The target, a YARHG domain-containing protein from Alphaproteobacteria: MTRFTSKLLVPFTLLMIAAGLWQVGGPGQARMEQRDDRRMQDLQNLAAYLICDAREAPQAHCGTQPRQTDRFTQEPFTISETQVCANFEQPERIAELFGAQVSNGCLALK

The starting binder, a nanobody numbered sequentially along its chain: EVQLVESGGGLVQAGGSLRLSCVASGIITDFLQMAWYRQPPGNERDWVATIYKKVTFYADSVKGRFTVSRDNAKNTLYLQMNSLEPEDTATYYCWDTNRKIWGQGTLVTVSS

Folding the sequences together gives this model.
């Protein structure tokens, strides 16, 4: 009885672990989410810097200049008069997390 | 169709300076995001500097030594390179981010 029960326990435990990894998306999904989270931080810093620079008064200082490129692909973030944009791997997740601040991978500069 | 033509590359001794030019066949405005890239021999193309309006951004490896500027009246983007090092040896490319156009490149060789 113990040998039979032990033989079922290990495969069942491995199946539960595999099912758990399936539900959370695994290591590849976590890395995509981490890259997009850092892109969002970099994009927010760039937007804040550009807004500050556009309003510079005689006593204003805008702090350390942020990076202008995607740290993973080295492509420049796109800058226009009204917005800054990044290429997110999962833009729908970013839109869910940040709501109205982000539209189609872009932050407004107003 | 707009074309970008780089010039001003050449051979220079370490510690020297060089000014690159990128002339566009079309109109350049302050609202164009333009950039310089470089490709060292046998390596991938690396970002060097970006200009948008009067705001400039630089790669850490060139910050303080290189200056990007633009003359819209001449449709020209510039890269002033000072305190050159052998590691700066590369083909330098002009990039128009909005139109997604590359120039043909200009070779810079820095000797020790």
């Amino acid at each position: 009885m113990t040998r039979f029960t032990s033989k079922l326990l290990v495969p069942f435990t491995l199946l539960m672990i595999a099912a758990g990894l399936w539900q959370v998306g695994g290591p590849g999904q976590a890395r995509m989410e981490q890259r997009d989270d850092r892109r969002m931080q970099d994009l927010q810093n760039l937007a804040a810097y550009l807004i500050c620079d556009a309003r510079e008064a005689p006593q204003a200082h805008c702090g350390t200049q942020p990076r202008q490129t995607d740290r993973f692909t080295q492509e420049p973030f796109t800058i226009s008069e009204t917005q800054v944009c990044a290429n997110f791997e999962q833009p729908e997740r970013i839109a869910e997390l940040f709501g109205a601040q982000v539209s189609n991978g872009c932050l407004a500069l107003k | 169709e707009v074309q970008l033509v780089e010039s001003g590359g050449g051979l220079v001794q370490a510690g020297g300076s060089l000014r690159l030019s990128c002339v566009a066949s079309g109109i350049i405005t302050d609202f164009l995001q333009m950039a310089w890239y470089r490709q060292p021999p046998g390596n991938e193309r690396d970002w060097v500097a970006t200009i948008y309006k009067k705001v400039t951004f630089y790669a850490d490896s060139v910050k303080g030594r290189f200056t990007v500027s633009r003359d819209n009246a001449k449709n020209t983007l510039y890269l002033q390179m000072n305190s050159l090092e052998p590691e700066d040896t590369a083909t330098y490319y002009c990039w128009d981010t909005n139109r997604k156009i590359w120039g043909q490149g200009t070779l810079v060789t820095v000797s020790s």

The site combines target loops spanning Gln65 to Glu81 with helical residues such as Leu46. All complexes here are computed models, so the binding outcomes are predictions and not measurements.

## Variant 1

Problem: In the binder's CDR2 loop, Thr56 makes a backbone hydrogen bond to target Gln65, and Phe57 rests against target Leu46, Gln65 and Gln68. Is T56Q/F57Y bad news for binding?

Solution: Yes, predicted binding suffers, and the starting design remains the running best. No reliable bound arrangement emerges, and this pair alone cannot show which mutation is responsible.

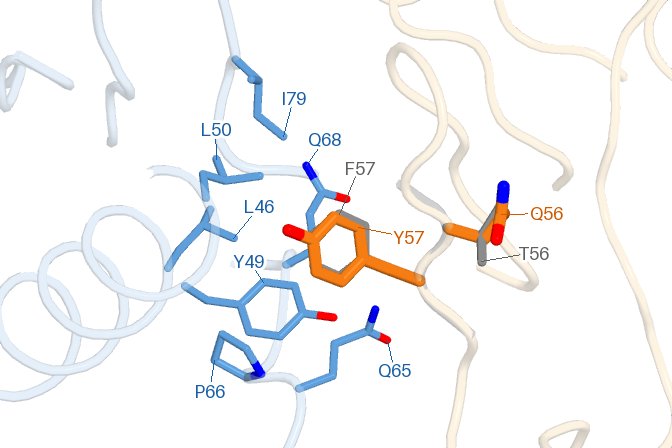
T56Q/F57Y laid onto the earlier pose, with old side chains gray, new ones orange and target residues, including Leu46, Gln65 and Gln68, blue. Only one of the repeated predictions is pictured each time, with dashes for its possible hydrogen bonds; a bond that most other predictions lack is treated as absent in the text.

## Variant 2

Problem: In CDR2, Tyr52 lies against target Ile79 and Ser80 and hydrogen-bonds to the backbone of Ser80 and Glu81, while binder Tyr58 makes no steady contact. Does Y52I/Y58R strengthen, weaken or preserve binding?

Solution: It weakens binding, by this estimate, and is dropped. The binder's placement becomes uncertain. Losing the ring at 52 may matter, but the arginine could also contribute.

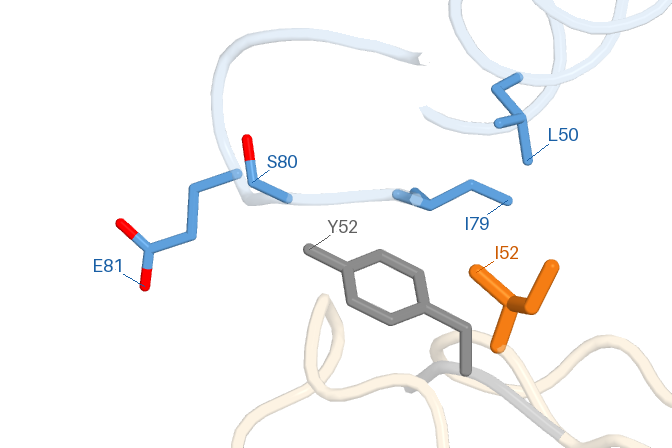
Y52I beside target Leu50, Ile79, Ser80 and Glu81.

## Variant 3

Problem: Binder Phe57 touches target Leu46, Gln65 and Gln68. Does F57Y alone disrupt association?

Solution: Yes, predicted association is disrupted, so Phe57 stays. No convincing complex forms in the model. Tyrosine adds only a hydroxyl, which suggests that this spot lacks room or a partner for it.

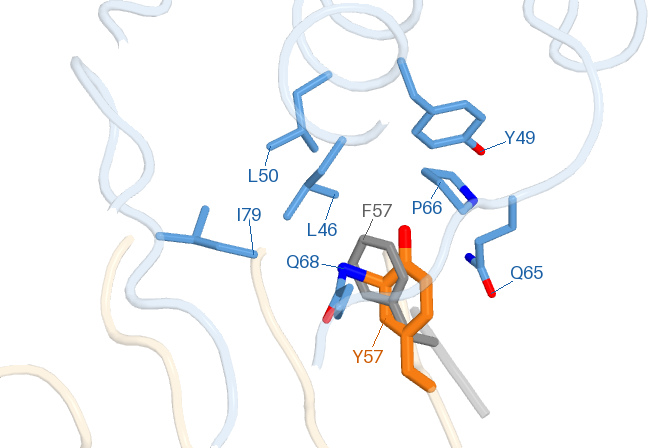
F57Y among target Leu46, Gln65 and Gln68.

## Variant 4

Problem: F57L replaces the same ring, next to target Leu46, with a branched hydrocarbon. Is that bad news for binding?

Solution: Yes, modelled binding suffers, and the mutation is discarded. The binder finds no dependable position. Leucine is still hydrophobic, so the ring's size or flatness probably counts too.

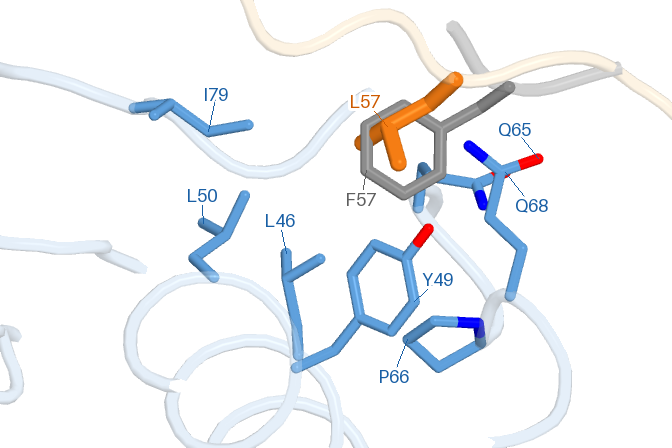
F57L near target Leu46, Gln65 and Gln68.

## Variant 5

Problem: Y52R puts a positive charge where binder Tyr52 meets target Ile79, Ser80 and Glu81. What is your best estimate of its effect?

Solution: Binding weakens, by this estimate, and the running best stands. There is no trustworthy pose to inspect. Any attraction to target Glu81 apparently fails to make up for the ring.

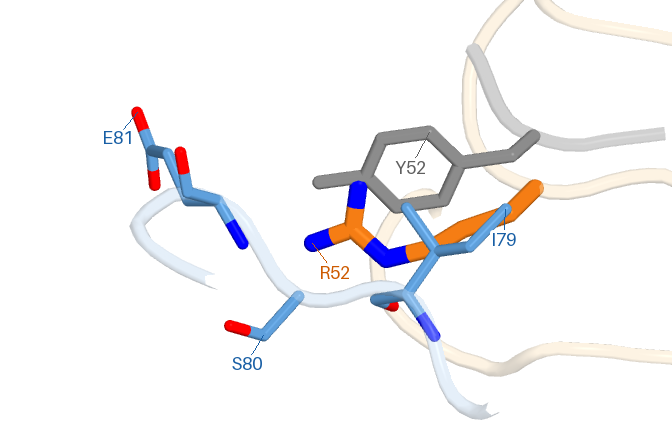
Y52R beside target Ile79, Ser80 and Glu81.

## Variant 6

Problem: Y52W enlarges the binder ring that lies on target Ile79 and Ser80 and removes its hydroxyl. Does it disrupt association?

Solution: No, predicted association is promoted, and this becomes the running best. Trp52 gives up the hydrogen bonds to the target backbone but covers target Leu50 as well as Ile79 and Ser80. Its broader aromatic face probably more than repays the lost bonds.

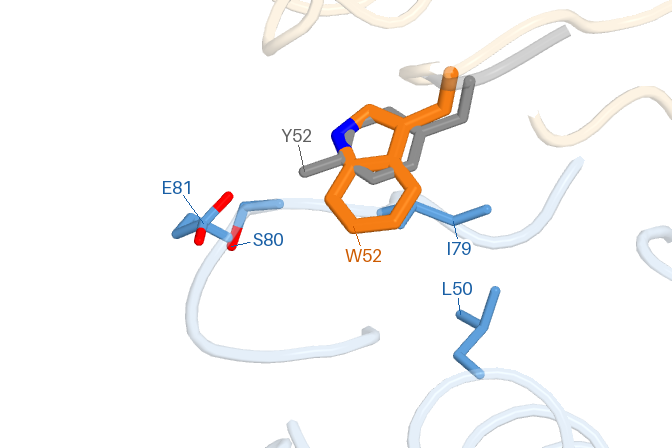
Y52W with target Leu50, Ile79, Ser80 and Glu81.

## Variant 7

Problem: In CDR2, Lys53 forms a salt bridge with target Glu81, and Phe57 contacts target Leu46, Gln65 and Gln68. Is K53Y/F57L bad news for binding?

Solution: Yes, predicted binding suffers greatly, and neither mutation is kept. No clear pose emerges. F57L is already unfavorable alone, and losing the charge at 53 may add to the cost, though that is not isolated.

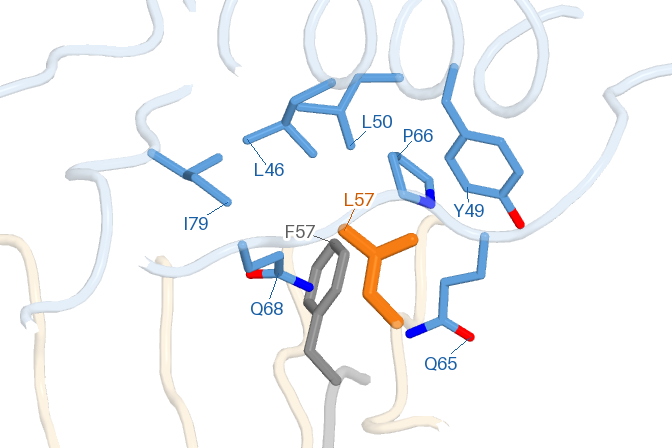
F57L, one of the pair, near target Leu46, Gln65 and Gln68.

## Variant 8

Problem: F57N puts a small amide where the binder's ring meets target Leu46, Gln65 and Gln68. Does it strengthen, weaken or preserve binding?

Solution: It weakens binding sharply, by this estimate, and is rejected. The binder cannot be placed reliably. Asparagine could in principle hydrogen-bond to glutamines, but it likely leaves the ring's space unfilled.

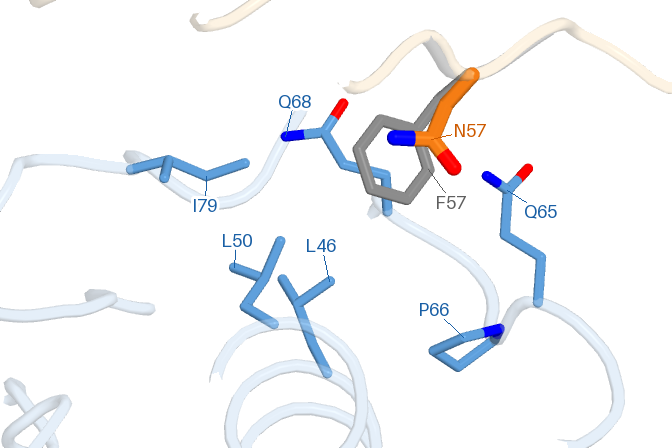
F57N laid onto the earlier pose, near target Leu46, Gln65 and Gln68.

## Variant 9

Problem: Thr97, in the binder's CDR3, only grazes target Thr78. Does T97V disrupt association?

Solution: No, modelled association is promoted, and T97V joins Y52W in the running best. Val97 settles against target Pro76, whose nonpolar ring plausibly prefers a methyl to a hydroxyl.

Elsewhere, binder Tyr37 and Trp47 gain hydrogen bonds with target Gln74, binder Phe57 reaches target Tyr49, and binder Trp52 leaves target Leu50. Some of the benefit may come from this wider adjustment.

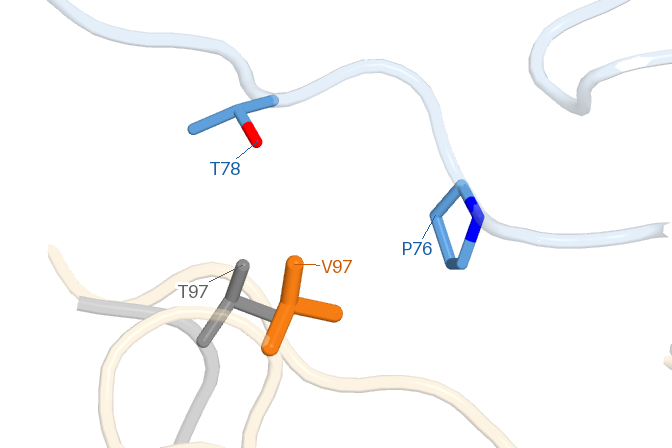
T97V beside target Pro76 and Thr78.

## Variant 10

Problem: Binder Phe57 now touches target Tyr49 along with Leu46, Gln65 and Gln68. Is F57L bad news in this setting?

Solution: Yes, predicted binding suffers badly, so Phe57 is retained. Again no credible pose appears, suggesting that the gains from Val97 cannot substitute for the ring.

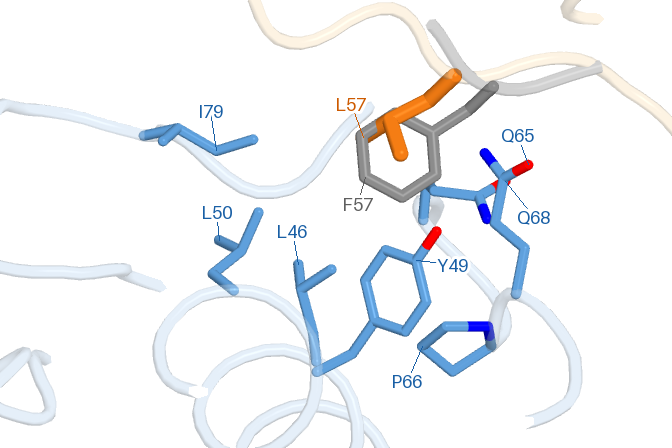
F57L among target Leu46, Tyr49, Gln65 and Gln68.

## Variant 11

Problem: F57Q offers those same target residues an amide with a longer reach than asparagine. What is your best estimate of its effect?

Solution: Binding weakens greatly, by this estimate, and the mutation is set aside. The bound arrangement is unresolved, but a flexible polar chain seems a poor replacement for a rigid nonpolar face.

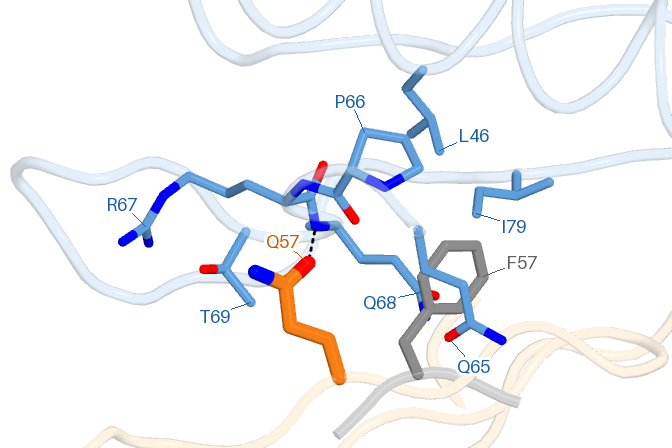
F57Q near target Leu46, Gln65, Arg67 and Gln68.

## Variant 12

Problem: F57I keeps a hydrophobic side chain where binder Phe57 meets target Leu46, Tyr49, Gln65 and Gln68. Does it disrupt association?

Solution: Yes, computed association is severely disrupted, and the running best is unchanged. No firm pose results. Like leucine, isoleucine probably has the wrong shape to replace a flat ring.

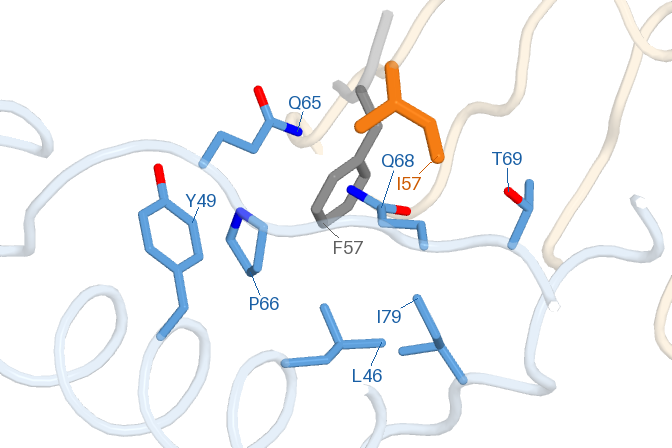
F57I among target Leu46, Tyr49, Gln65 and Gln68.

## Variant 13

Problem: Leu32 in CDR1 has no lasting target contact, and Val55 in CDR2 just brushes target Tyr49, Leu50 and Asp53. Is L32K/V55L bad news for binding?

Solution: No, good news: predicted binding rises, and both mutations enter the running best. Leu55 presses against target Asp53, Lys32 makes no steady contact, and binder Phe57 loses touch with target Tyr49. Leucine's longer reach toward the helix may help, but neither mutation is tested alone.

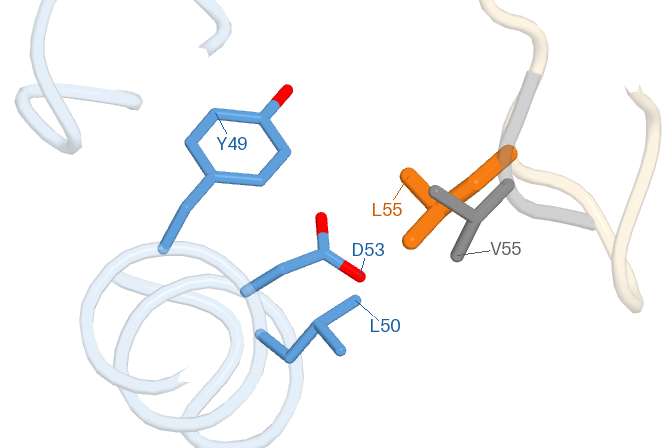
V55L beside target Tyr49, Leu50 and Asp53.

## Variant 14

Problem: F57E brings a negative charge to where binder Phe57 contacts target Leu46, Gln65 and Gln68. Does it strengthen, weaken or preserve binding?

Solution: It weakens binding, by this estimate, and is not kept. Glu57 lies along target Arg67, Gln68 and Thr69, hydrogen-bonding to the backbone of the last two and to the Thr69 side chain.

Binder Trp47 and Thr50 take over from Tyr37 against target Pro76, and binder Leu55 reaches target Tyr49, but binder Tyr37 and Asp46 lose their hydrogen bonds to target Gln74. The new contacts apparently cannot repay these losses and the missing ring.

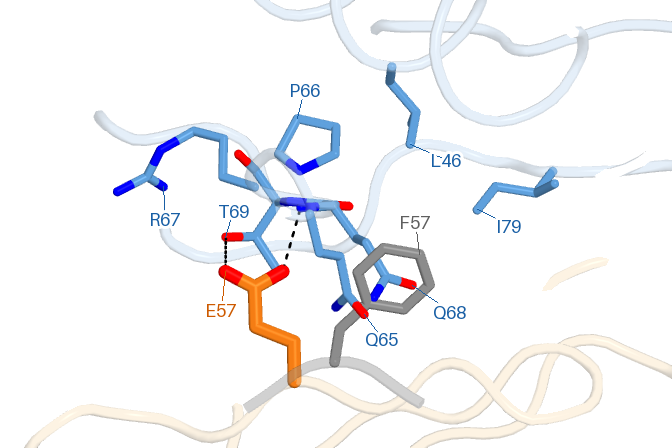
F57E with target Leu46, Arg67, Gln68 and Thr69.

## Variant 15

Problem: Asp30 in CDR1 makes no consistent contact with the target. Does D30N disrupt association?

Solution: No, predicted association is essentially unaffected, and the running best keeps Asp30. Asn30 also stays clear of the target, which likely explains why removing the charge matters little.

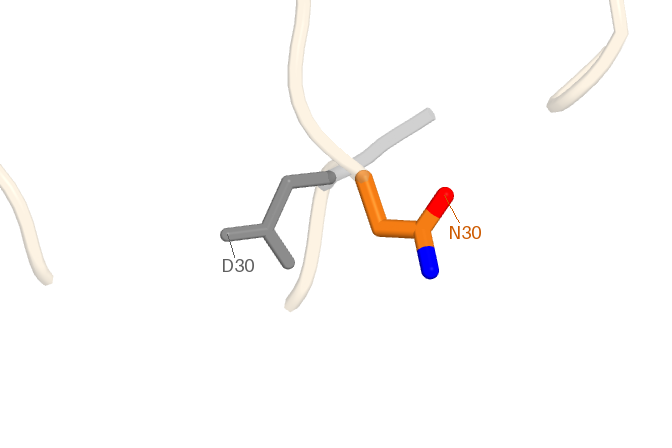
D30N, with no target residue close enough to draw.

## Variant 16

Problem: Binder Trp52 now lies across target Ile79, Ser80 and Glu81. Is W52E bad news for binding?

Solution: Yes, modelled binding suffers heavily, so Trp52 stays. No reliable complex emerges. The likely cost is the lost aromatic surface, perhaps compounded by repulsion from target Glu81.

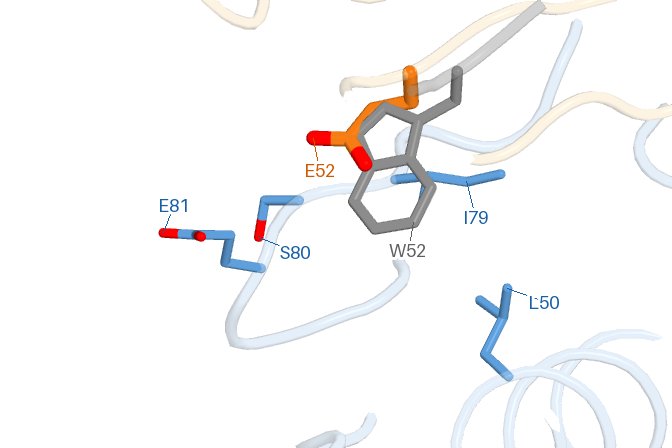
W52E near target Leu50, Ile79, Ser80 and Glu81.

## Variant 17

Problem: W52M swaps the binder's rings on target Ile79, Ser80 and Glu81 for a flexible hydrophobic chain. What is your best estimate of its effect?

Solution: Binding weakens greatly, by this estimate, and the mutation is dropped. The pose is uncertain, but alongside the other substitutions here, this suggests that hydrophobicity without a broad ring is insufficient.

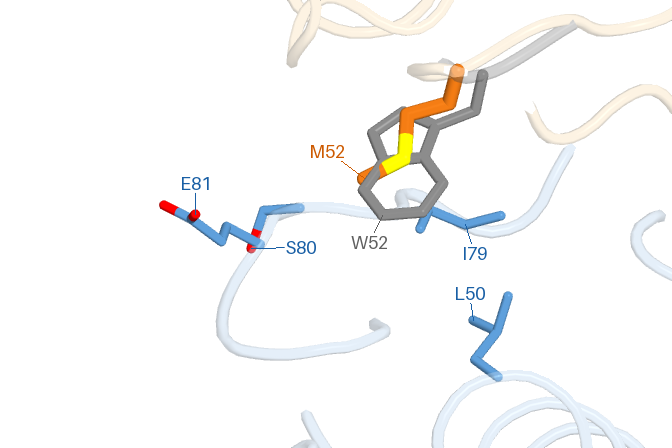
W52M near target Leu50, Ile79, Ser80 and Glu81.

## What the target wants

The overall best design carries L32K/Y52W/V55L/T97V. It is predicted to bind far better than the start, with moderate confidence in its modelled interface.

Its sequence: EVQLVESGGGLVQAGGSLRLSCVASGIITDFKQMAWYRQPPGNERDWVATIWKKLTFYADSVKGRFTVSRDNAKNTLYLQMNSLEPEDTATYYCWDVNRKIWGQGTLVTVSS

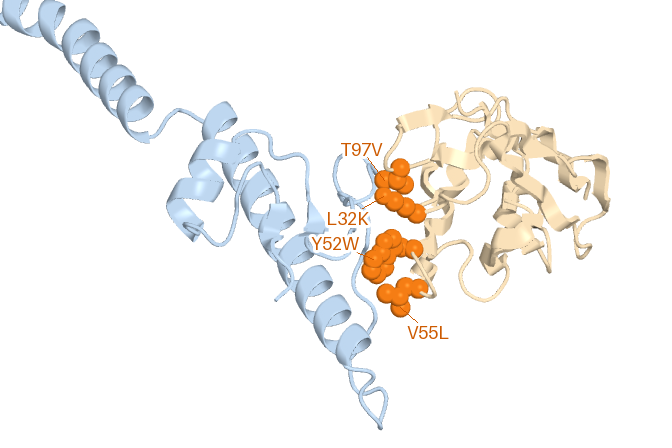
The final complex, with the target pale blue, the binder pale orange and the mutated side chains as orange spheres.

The predictions favor two aromatic anchors on the binder: phenylalanine at 57 against target Leu46, Gln65 and Gln68, and tryptophan at 52 across target Ile79 to Glu81. They also favor nonpolar valine at 97 beside target Pro76, and binder Leu55 with Lys32, supported only as a pair.

Around these, the model keeps polar contacts whose individual worth is untested. Binder Lys53 pairs with target Glu81, and binder Gln33 bonds to the target backbone at Phe77 and Ile79. Binder Thr50 and Thr56 bond to target Gln68 and Gln65, respectively, while framework residues Tyr37, Asp46 and Trp47 hold target Gln74.

The predictions argue against aliphatic or charged replacements at either anchor, and against amides or even an added hydroxyl at 57. At both positions, they favor a well-fitting ring over extra hydrogen bonds.